Designing an antibody Fv against a DUF2442 domain-containing protein

The starting design is an antibody Fv that has no reliably predicted position on its target, a DUF2442 domain-containing protein from Alphaproteobacteria (possibly a single domain of it). All structures and binding effects here are computed, not measured.

Target sequence: MASANISEVRITAAHDGEAELLVTLTFANGGRSLVTLDEFAARTLLASTNASTSEQLIGVSWDQVRDALIASSNRFTEHTA

Starting design: VH: QVQLVQSGAEVKKPGSSVKVSCKASGGTISRDYIHWVRQAPGQGLEWIGRIDLSDGTTNYNQKFKGRATITADKSTSTAYMELSSLRSEDTAVYYCARSEYQRQYLLQYWGQGTLVTVSS VL: QIQLTQSPSSLSASVGDRVTITCSASSSSLYLYWYQQKPGKAPKAWIYYADVLASGVPSRFSGSGSGTDYTLTISSLQPEDFATYYCQQYSNGLITFGGGTKVEIK

The two are predicted to dock like this:
């Protein structure tokens, strides 16, 4: 099984001064990956998981983290189709 | 909209240096990296390194450490890649690429490429 | 540093064929991307985060995998899909590309 879940969460400041959420995802095989969410992605993740604190994100799946990252990236796509 | 425009093709002799420019427009400069990637004729993509436009810090592929120098001029939003001690194996198209959200490291925007030919 | 092994290095296939290409990494990461490149053109971002299609990418493309083993699949190959496909990973400040898979018409 290659799924990954949040095992650690930390709030930090980016070098531009905005808040960021640093999450550690642990794979079933014990591998670990660090993922950084900007403020928008973090707020999106909290909303989509019905979490009110970052600590409540422990156990959240990579799929939900990925969707929040995509939502954040989509803010910068301009189109008026 | 994000655009990357590179300097024109170069023909160089072995042992010389080349400096390729990449002018960036659009996007948020304080959050962007400019990467350099080369592709020899008929070969794959090879990452050379990158520069953080906000503070000038760089990371390099170990293969090019000592020969490649990546710099930027923040006032003109232009990045440069200089490759020294050129050999025929350095003949390639050199691309600049820009990653949005420097922490994601997706090479989302690419310049048109600059052909550098090294021949005697 | 992550090493990426793509296979096959090239393949020939007919329009309508199912095509699968693989990318194996030496260590786990969540930053796995695919690019499509046509001759004479810069690469285009094609698949993000292993399995998310970039805007405008046809639904016959799919990506799968996690950890170290990843695939790109074209369910029914079309003439416009003949190109070279590269995987890419990020780890510890460094970017690594796979060697590429050239997809040619038979």
């Amino acid at each position: 099984m290659a799924s990954a879940n949040i095992s650690e969460v930390r709030i930090t400041a980016a070098h531009d001064g905005e808040a960021e959420l640093l999450v550690t995802l642990t794979f079933a095989n014990g591998g670990r990956s660090l993922v950084t969410l900007d403020e928008f992605a973090a707020r999106t993740l909290l909303a989509s998981t019905n979490a009110s604190t970052s600590e409540q994100l422990i156990g959240v799946s990579w799929d939900q983290v990925r969707d929040a990252l995509i939502a954040s990236s989509n803010r910068f796509t301009e189109h008026t189709a | 909209q994000v655009q990357l425009v590179q300097s024109g093709a170069e023909v160089k002799k072995p042992g010389s240096s080349v400096k390729v420019s990449c002018k960036a427009s659009g996007g948020t400069i304080s959050r962007d990296y400019i990467h350099w990637v080369r592709q020899a004729p008929g070969q794959g993509l090879e990452w050379i390194g990158r520069i953080d436009l906000s503070d000038g810090t760089t990371n390099y592929n170990q293969k090019f450490k000592g020969r490649a120098t990546i710099t930027a001029d923040k006032s003109t939003s232009t990045a440069y890649m200089e490759l020294s001690s050129l050999r025929s194996e350095d003949t390639a198209v050199y691309y600049c690429a820009r990653s949005e959200y420097q922490r994601q490291y997706l090479l989302q925007y690419w310049g048109q490429g600059t052909l550098v030919t090294v021949s005697s | 540093q992550i090493q990426l092994t793509q296979s096959p290095s090239s393949l020939s296939a007919s329009v309508g064929d199912r095509v699968t290409i693989t990318c194996s990494a030496s260590s786990s990461s969540l930053y796995l991307y695919w690019y499509q490149q046509k001759p004479g053109k810069a690469p285009k971002a094609w698949i993000y985060y292993a399995d998310v299609l970039a805007s405008g990418v046809p639904s016959r493309f799919s990506g799968s995998g996690s950890g170290t083993d990843y695939t790109l699949t074209i369910s029914s190959l079309q003439p416009e899909d003949f190109a070279t496909y590269y995987c890419q990973q990020y780890s510890n400040g460094l970017i690594t590309f796979g060697g590429g898979t050239k997809v040619e018409i038979k």

Residues are numbered sequentially along each chain, not by an antibody convention. Each design is compared with the parent sequence, meaning the best one so far.

1. Is predicted binding gained or reduced with heavy Arg31→Leu + light Tyr49→Pro? Reduced. The mutations sit in CDR-H1 and CDR-L2, but neither this design nor its parent can be placed reliably, so contacts offer no explanation. The starting design remains the parent sequence.

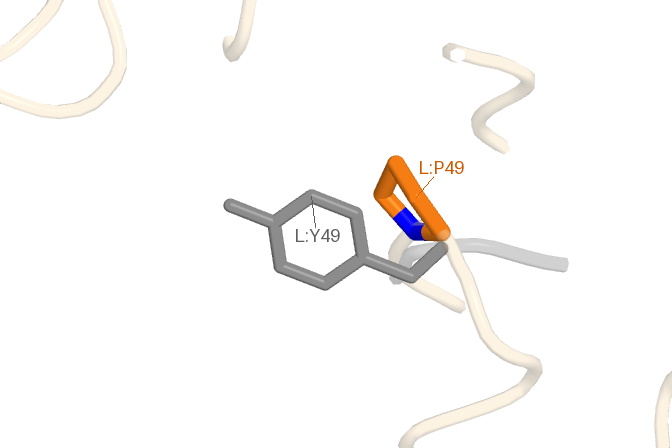
Light Tyr49→Pro, with the old binder overlaid on the new pose, has the old side chain gray and the new orange, while target residues, otherwise blue, are too distant to draw. Dashes in these pictures mark polar contacts in a single prediction; the description keeps to bonds found in a majority of the models.

2. Should we expect light Leu30→Pro + light Ser91→Lys to leave binding intact, or change it? Change it, much for the better. The Fv now takes a defined position. In CDR-L1, light Pro30 rests against target Leu25, Phe27 and Trp62, a hydrophobic patch that plausibly suits its compact ring. In CDR-L3, light Lys91 hydrogen-bonds to the backbone of target Arg32. Their contributions cannot be separated, and both mutations are carried forward.

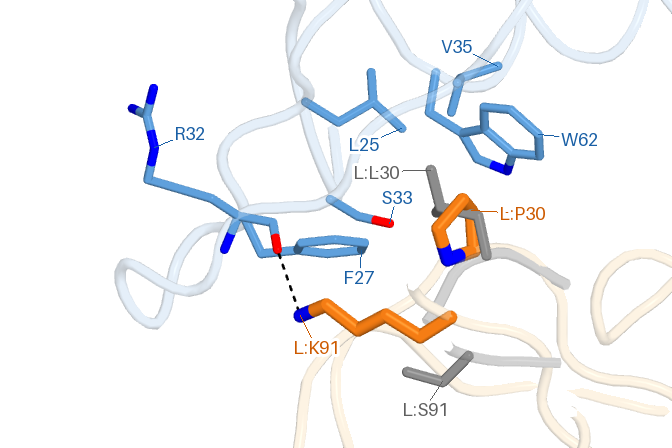
Light Leu30→Pro + light Ser91→Lys beside target Leu25, Phe27, Arg32 and Trp62.

3. Is light Ser29→Ile + light Pro30→Glu favourable or unfavourable for predicted binding? Strongly unfavourable. Light Ser29 only grazes target Phe27 and Ser33, whereas the proline occupies the hydrophobic patch. With both replaced, the pose becomes uncertain, perhaps because a charge is costly among nonpolar side chains. Neither mutation is kept.

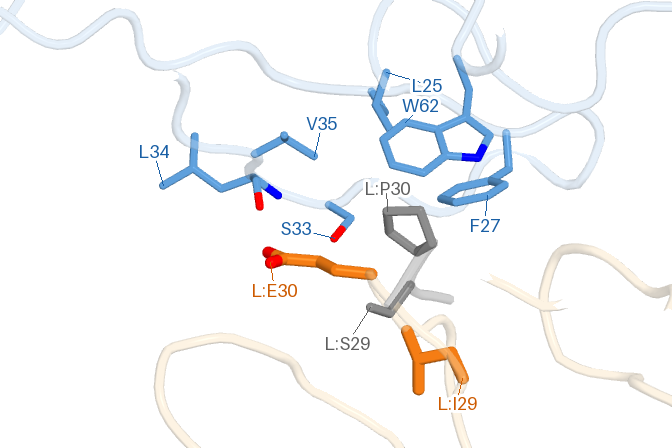
Light Ser29→Ile + light Pro30→Glu, overlaid on the earlier pose, near target Leu25, Phe27, Ser33 and Trp62.

4. Does heavy Arg31→Lys + heavy Gln102→Tyr + light Tyr31→Leu give tighter, looser or the same modelled binding? Much tighter. Where heavy Arg31 only brushes target His15, lysine contacts target Asp16 and forms a salt bridge with Glu18. In CDR-H3, heavy Tyr102 keeps the glutamine's contacts with target Ser73 and Phe76 and trades Ser72 for Asp38, its broad ring perhaps spanning this surface better. Light Leu31 gives up the tyrosine's contact with target Val35 and scarcely reaches Trp62. Elsewhere, light Pro30 gains target Val35, heavy Tyr101 gains target Asp38, and heavy Gln104 gains target Leu69. All three mutations enter the parent sequence, with the credit undivided.

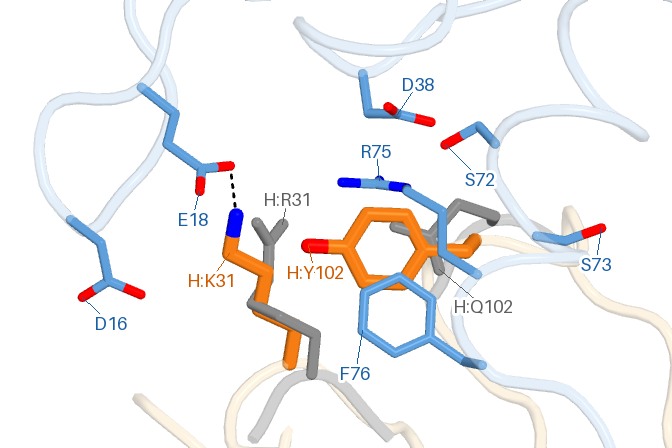
Heavy Arg31→Lys + heavy Gln102→Tyr with target Asp16, Glu18, Asp38, Ser73 and Phe76.

5. Is computed binding gained or reduced with heavy Asp55→Gln + heavy Tyr102→Leu + heavy Gln104→Asn? Greatly reduced. Heavy Gln55, in CDR-H2, makes fuller contact with target His15, but heavy Leu102 holds only target Asp38, losing Ser73 and Phe76. Heavy Asn104 loses the glutamine's hydrogen bond to the target Thr36 backbone and hardly meets Leu69, suggesting that reach matters. The parent sequence stands.

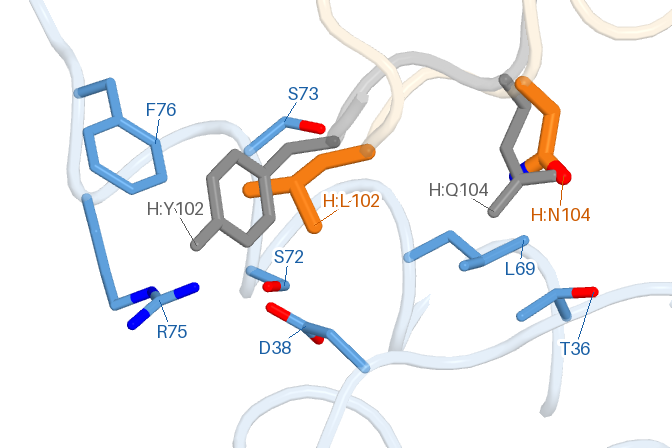
Heavy Tyr102→Leu + heavy Gln104→Asn among target Thr36, Asp38, Leu69, Ser73 and Phe76.

6. Should we expect heavy Gln104→Arg + light Pro30→Val to preserve binding, or change it? Change it, much for the worse. The arginine exchanges target Thr36 and Leu69 for a salt bridge with Glu20, which loses its hydrogen bond to heavy Tyr101. The valine gains a backbone hydrogen bond to target Ser33 but loses Val35. Although heavy Asp55 now lies against target His15, heavy Tyr102 leaves target Asp38 and light Tyr49 leaves target Ile70. The new bonds apparently cannot repay these losses, and the design is dropped.

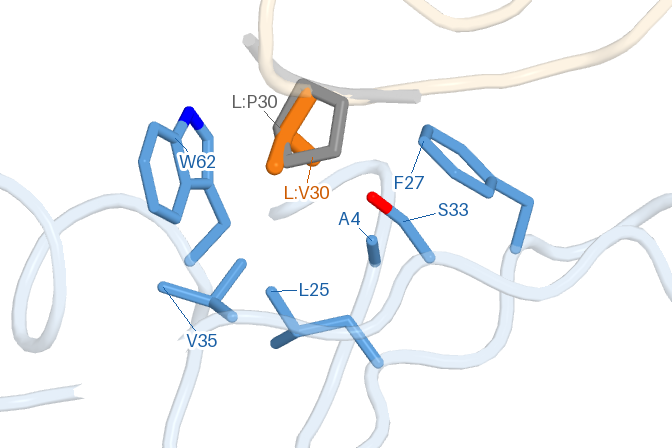
Light Pro30→Val beside target Leu25, Phe27, Ser33, Val35 and Trp62.

7. Is heavy Ser54→Glu + light Pro30→Asp predicted to be favourable or unfavourable for binding? Very unfavourable. Heavy Ser54 only skims target His15, while the proline is well packed, and the mutant has no dependable pose. An acid facing the hydrophobic patch is again a suspect, though not isolated. Neither mutation stays.

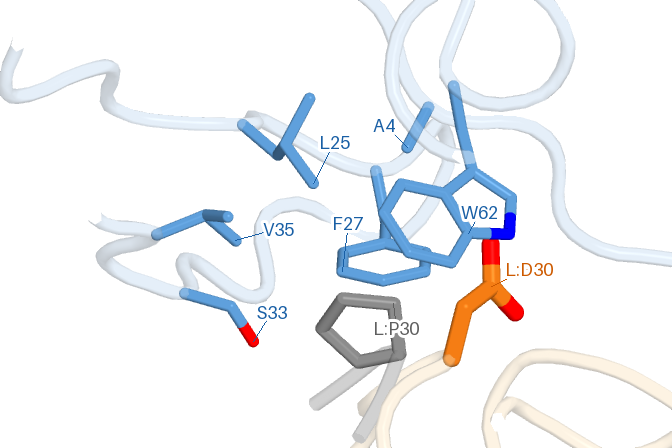
Light Pro30→Asp with target Leu25, Phe27, Val35 and Trp62.

8. What is the verdict on light Ser28→Thr + light Ser55→Lys: tighter, looser or the same predicted binding? About the same. Light Thr28 still touches target Phe27 and Gly31 but lacks the serine's hydrogen bond to Asn29. Light Lys55, at a previously unengaged position, reaches target Glu78 and Thr80, while heavy Arg103 and heavy Tyr109 also gain contacts near that end of the target. Light Pro30 loses target Leu25. Gains and losses seem to cancel, and the parent sequence is unchanged.

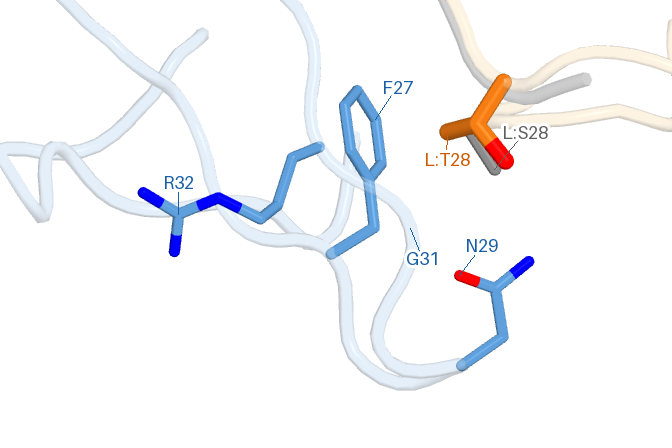
Light Ser28→Thr near target Phe27, Asn29, Gly31 and Arg32.

9. Is modelled binding gained or reduced with heavy Gln108→Glu + light Pro30→Glu? Sharply reduced. Heavy position 108 makes no lasting contact either way. Light Glu30 hydrogen-bonds to target Ser3 but still lies against Leu25, Phe27 and Trp62, probably a poor setting for a charge. Target Val35 passes to light Leu31, heavy Tyr101 loses its hydrogen bond to target Glu20, and both it and heavy Tyr102 leave target Asp38. The design is set aside.

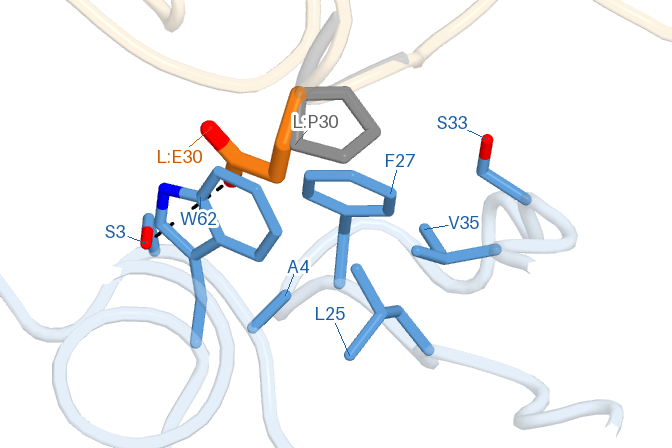
Light Pro30→Glu among target Ser3, Leu25, Phe27 and Trp62.

10. Should we expect heavy Tyr101→Asn + light Pro30→Tyr to leave binding intact, or alter it? Alter it, greatly for the worse. Heavy Asn101 loses the tyrosine's hold on target Glu20 and Asp38. Light Tyr30 keeps target Phe27 and Trp62 but swaps Leu25 and Val35 for Ala4, perhaps being too bulky to sit as proline does. Heavy Tyr102 also loses target Ser73. Despite new contacts from light Ser29 and light Val52, the parent sequence stays.

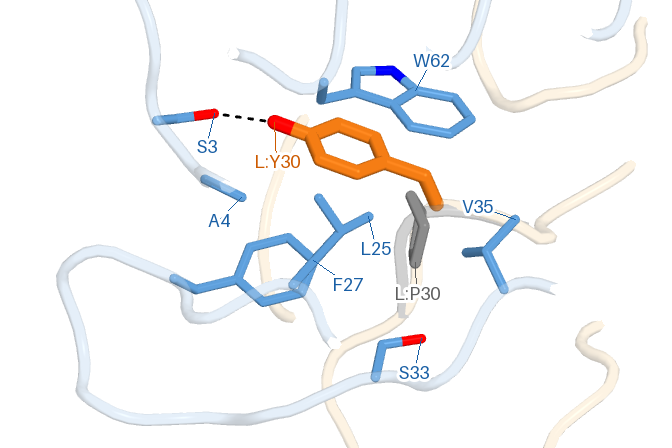
Light Pro30→Tyr beside target Ala4, Leu25, Phe27, Val35 and Trp62.

11. Is heavy Arg103→Leu + light Val52→Ser favourable or unfavourable for computed binding? Strongly unfavourable. Leucine still touches target Ser73, but its side chain cannot donate the arginine's hydrogen bond to that backbone. Light Val52 makes a hydrophobic contact with target Ile70, whereas the smaller, polar serine only grazes Ile70 and Arg66. Either loss could matter, and neither mutation is kept.

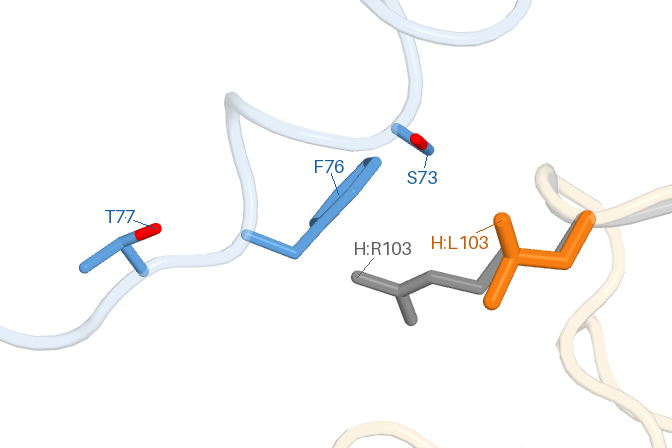
Heavy Arg103→Leu with target Ser73, Phe76 and Thr77.

12. Does heavy Tyr102→Gln + heavy Gln104→Arg make predicted binding tighter, looser or the same? Much looser. Heavy Gln102 retains target Phe76 but loses Asp38 and Ser73. Heavy Arg104 again abandons target Thr36 and Leu69 to pair with Glu20, suggesting that a salt bridge need not compensate for lost fit. The parent sequence holds.

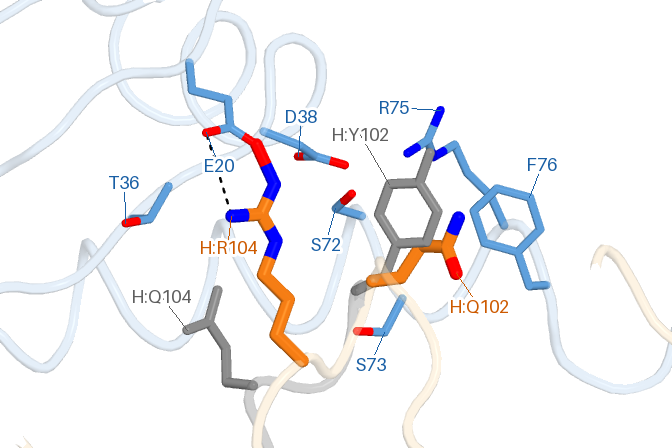
Heavy Tyr102→Gln + heavy Gln104→Arg near target Glu20, Thr36, Asp38, Ser73 and Phe76.

13. Is predicted binding gained or reduced with heavy Tyr102→Gln + light Asp51→Ser? Reduced. The glutamine keeps target Ser73 and Phe76 but misses Asp38. In CDR-L2, the aspartate's salt bridge to target Arg66 becomes a hydrogen bond from neutral serine, presumably sacrificing charge attraction. Light Pro30 also slips off target Val35. Neither mutation goes forward.

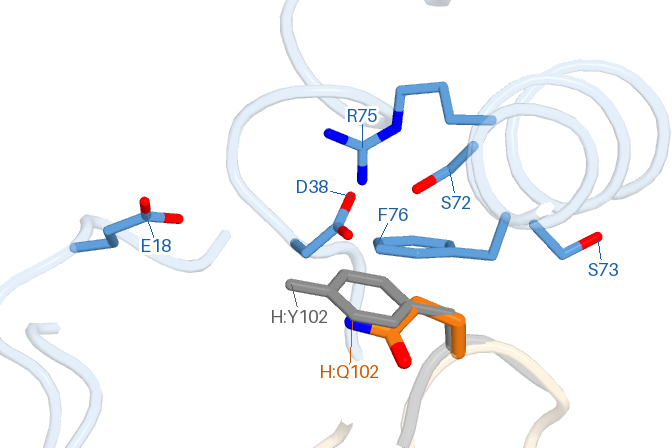
Heavy Tyr102→Gln beside target Asp38, Ser73 and Phe76.

14. Should we expect heavy Lys31→Trp + light Tyr49→Trp to preserve binding, or change it? Change it, much for the worse. The pose is no longer trustworthy. Tryptophan cannot reproduce the lysine's salt bridge to target Glu18, and it may be too large where light Tyr49 nestles against target Trp62, Arg66, Leu69 and Ile70. The design is discarded.

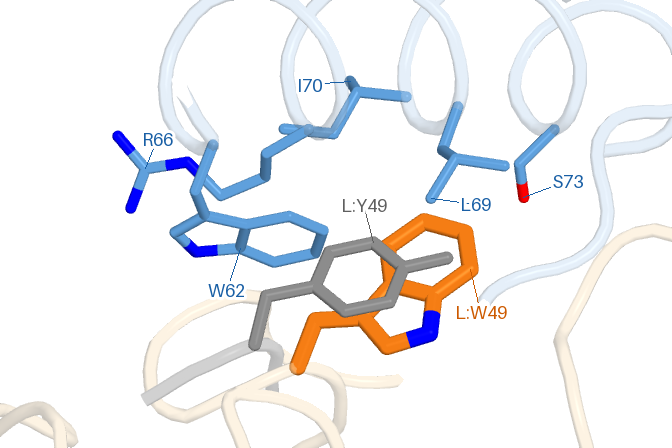
Light Tyr49→Trp with target Trp62, Arg66, Leu69 and Ile70.

15. Is heavy Lys31→Gly + heavy Arg103→Leu favourable or unfavourable for modelled binding? Very unfavourable. Glycine forfeits target Asp16 and Glu18 and merely brushes His15. Leucine loses the hydrogen bond to target Ser73 and most of that contact. Both positions seem to benefit from long, hydrogen-donating side chains, which the parent sequence retains.

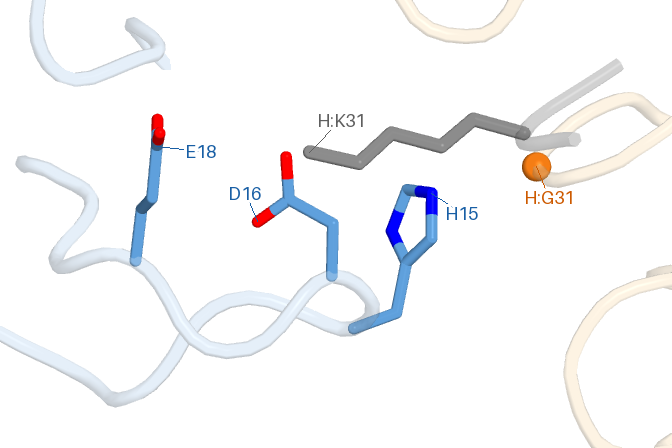
Heavy Lys31→Gly near target His15, Asp16 and Glu18.

16. What is the verdict on heavy Lys31→Arg + heavy Tyr102→Gln + light Pro30→Leu: tighter, looser or the same computed binding? Much looser. Heavy Arg31 extends the salt bridging from target Glu18 to Asp16 and Glu20, and heavy Tyr101 gains target Thr36. Light Leu30 adds target Ala4 and Ser33 but loses Val35, while heavy Gln102 keeps only target Phe76. These mixed contacts do not readily explain so large a drop. None of these reversions is kept.

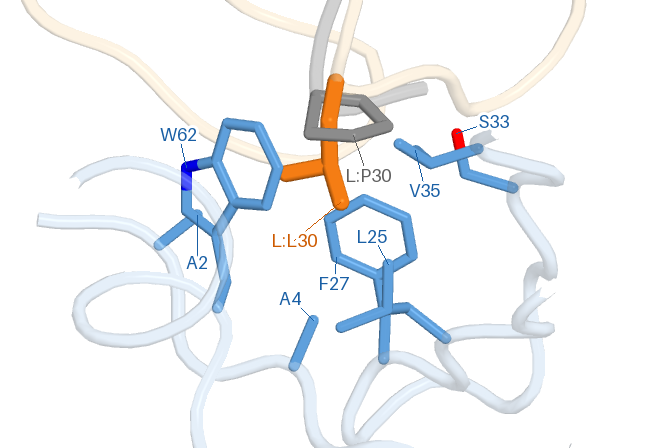
Light Pro30→Leu among target Ala4, Leu25, Phe27, Ser33, Val35 and Trp62.

17. Is predicted binding gained or reduced with heavy Ser54→Gly + heavy Tyr102→Leu + heavy Arg103→Tyr? Greatly reduced. The glycine loses a faint contact with target His15, while the leucine this time keeps target Asp38, Ser73 and Phe76. Heavy Tyr103 touches target Ser73 without the arginine's hydrogen bond, and light Pro30 loses target Val35. Those losses may contribute, but no single mutation can be blamed. The parent sequence stands.

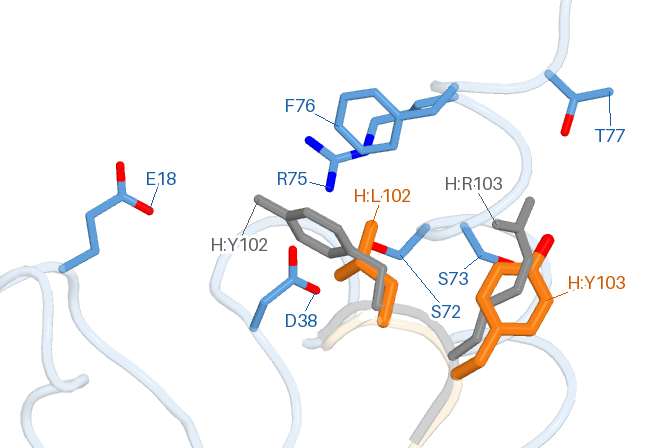
Heavy Tyr102→Leu + heavy Arg103→Tyr with target Asp38, Ser73, Phe76 and Thr77.

The best overall is design 4, carrying heavy Arg31→Lys + heavy Gln102→Tyr + light Leu30→Pro + light Tyr31→Leu + light Ser91→Lys. It is predicted to bind far better than the start, with a confidently modelled interface.

Final sequence: VH: QVQLVQSGAEVKKPGSSVKVSCKASGGTISKDYIHWVRQAPGQGLEWIGRIDLSDGTTNYNQKFKGRATITADKSTSTAYMELSSLRSEDTAVYYCARSEYYRQYLLQYWGQGTLVTVSS VL: QIQLTQSPSSLSASVGDRVTITCSASSSSPLLYWYQQKPGKAPKAWIYYADVLASGVPSRFSGSGSGTDYTLTISSLQPEDFATYYCQQYKNGLITFGGGTKVEIK

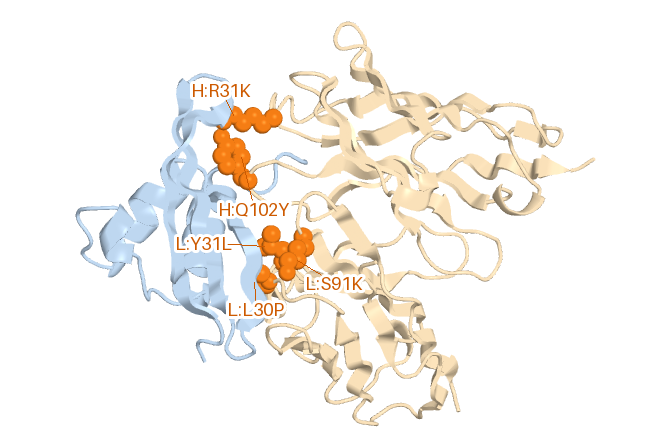
The whole final complex, with the target pale blue, the binder pale orange and side chains that differ from the start as orange spheres.

On the light chain, the predictions favour compact, nonpolar Pro30 against target Leu25, Phe27, Val35 and Trp62. Along the target helix, they favour aromatic light Tyr49, acidic light Asp51 opposite target Arg66, and hydrophobic light Val52 against target Ile70. Light Ser28, Ser66 and Lys91 supply hydrogen bonds to target Asn29, Ser3 and the Arg32 backbone, respectively.

On the heavy chain, they favour positive Lys31 beside target Asp16 and Glu18, and tyrosines at heavy 101 and 102 spanning target Glu20, Asp38, Ser73 and Phe76. Long, polar heavy Arg103 and Gln104 reach the target backbone at Ser73 and Thr36.

The predictions argue against replacing light Pro30, whether with an acid or another hydrophobic residue, removing those heavy tyrosines, or trading the hydrogen bonds to the target backbone for other contacts. Because every design changes several residues together, each single-position preference remains an inference.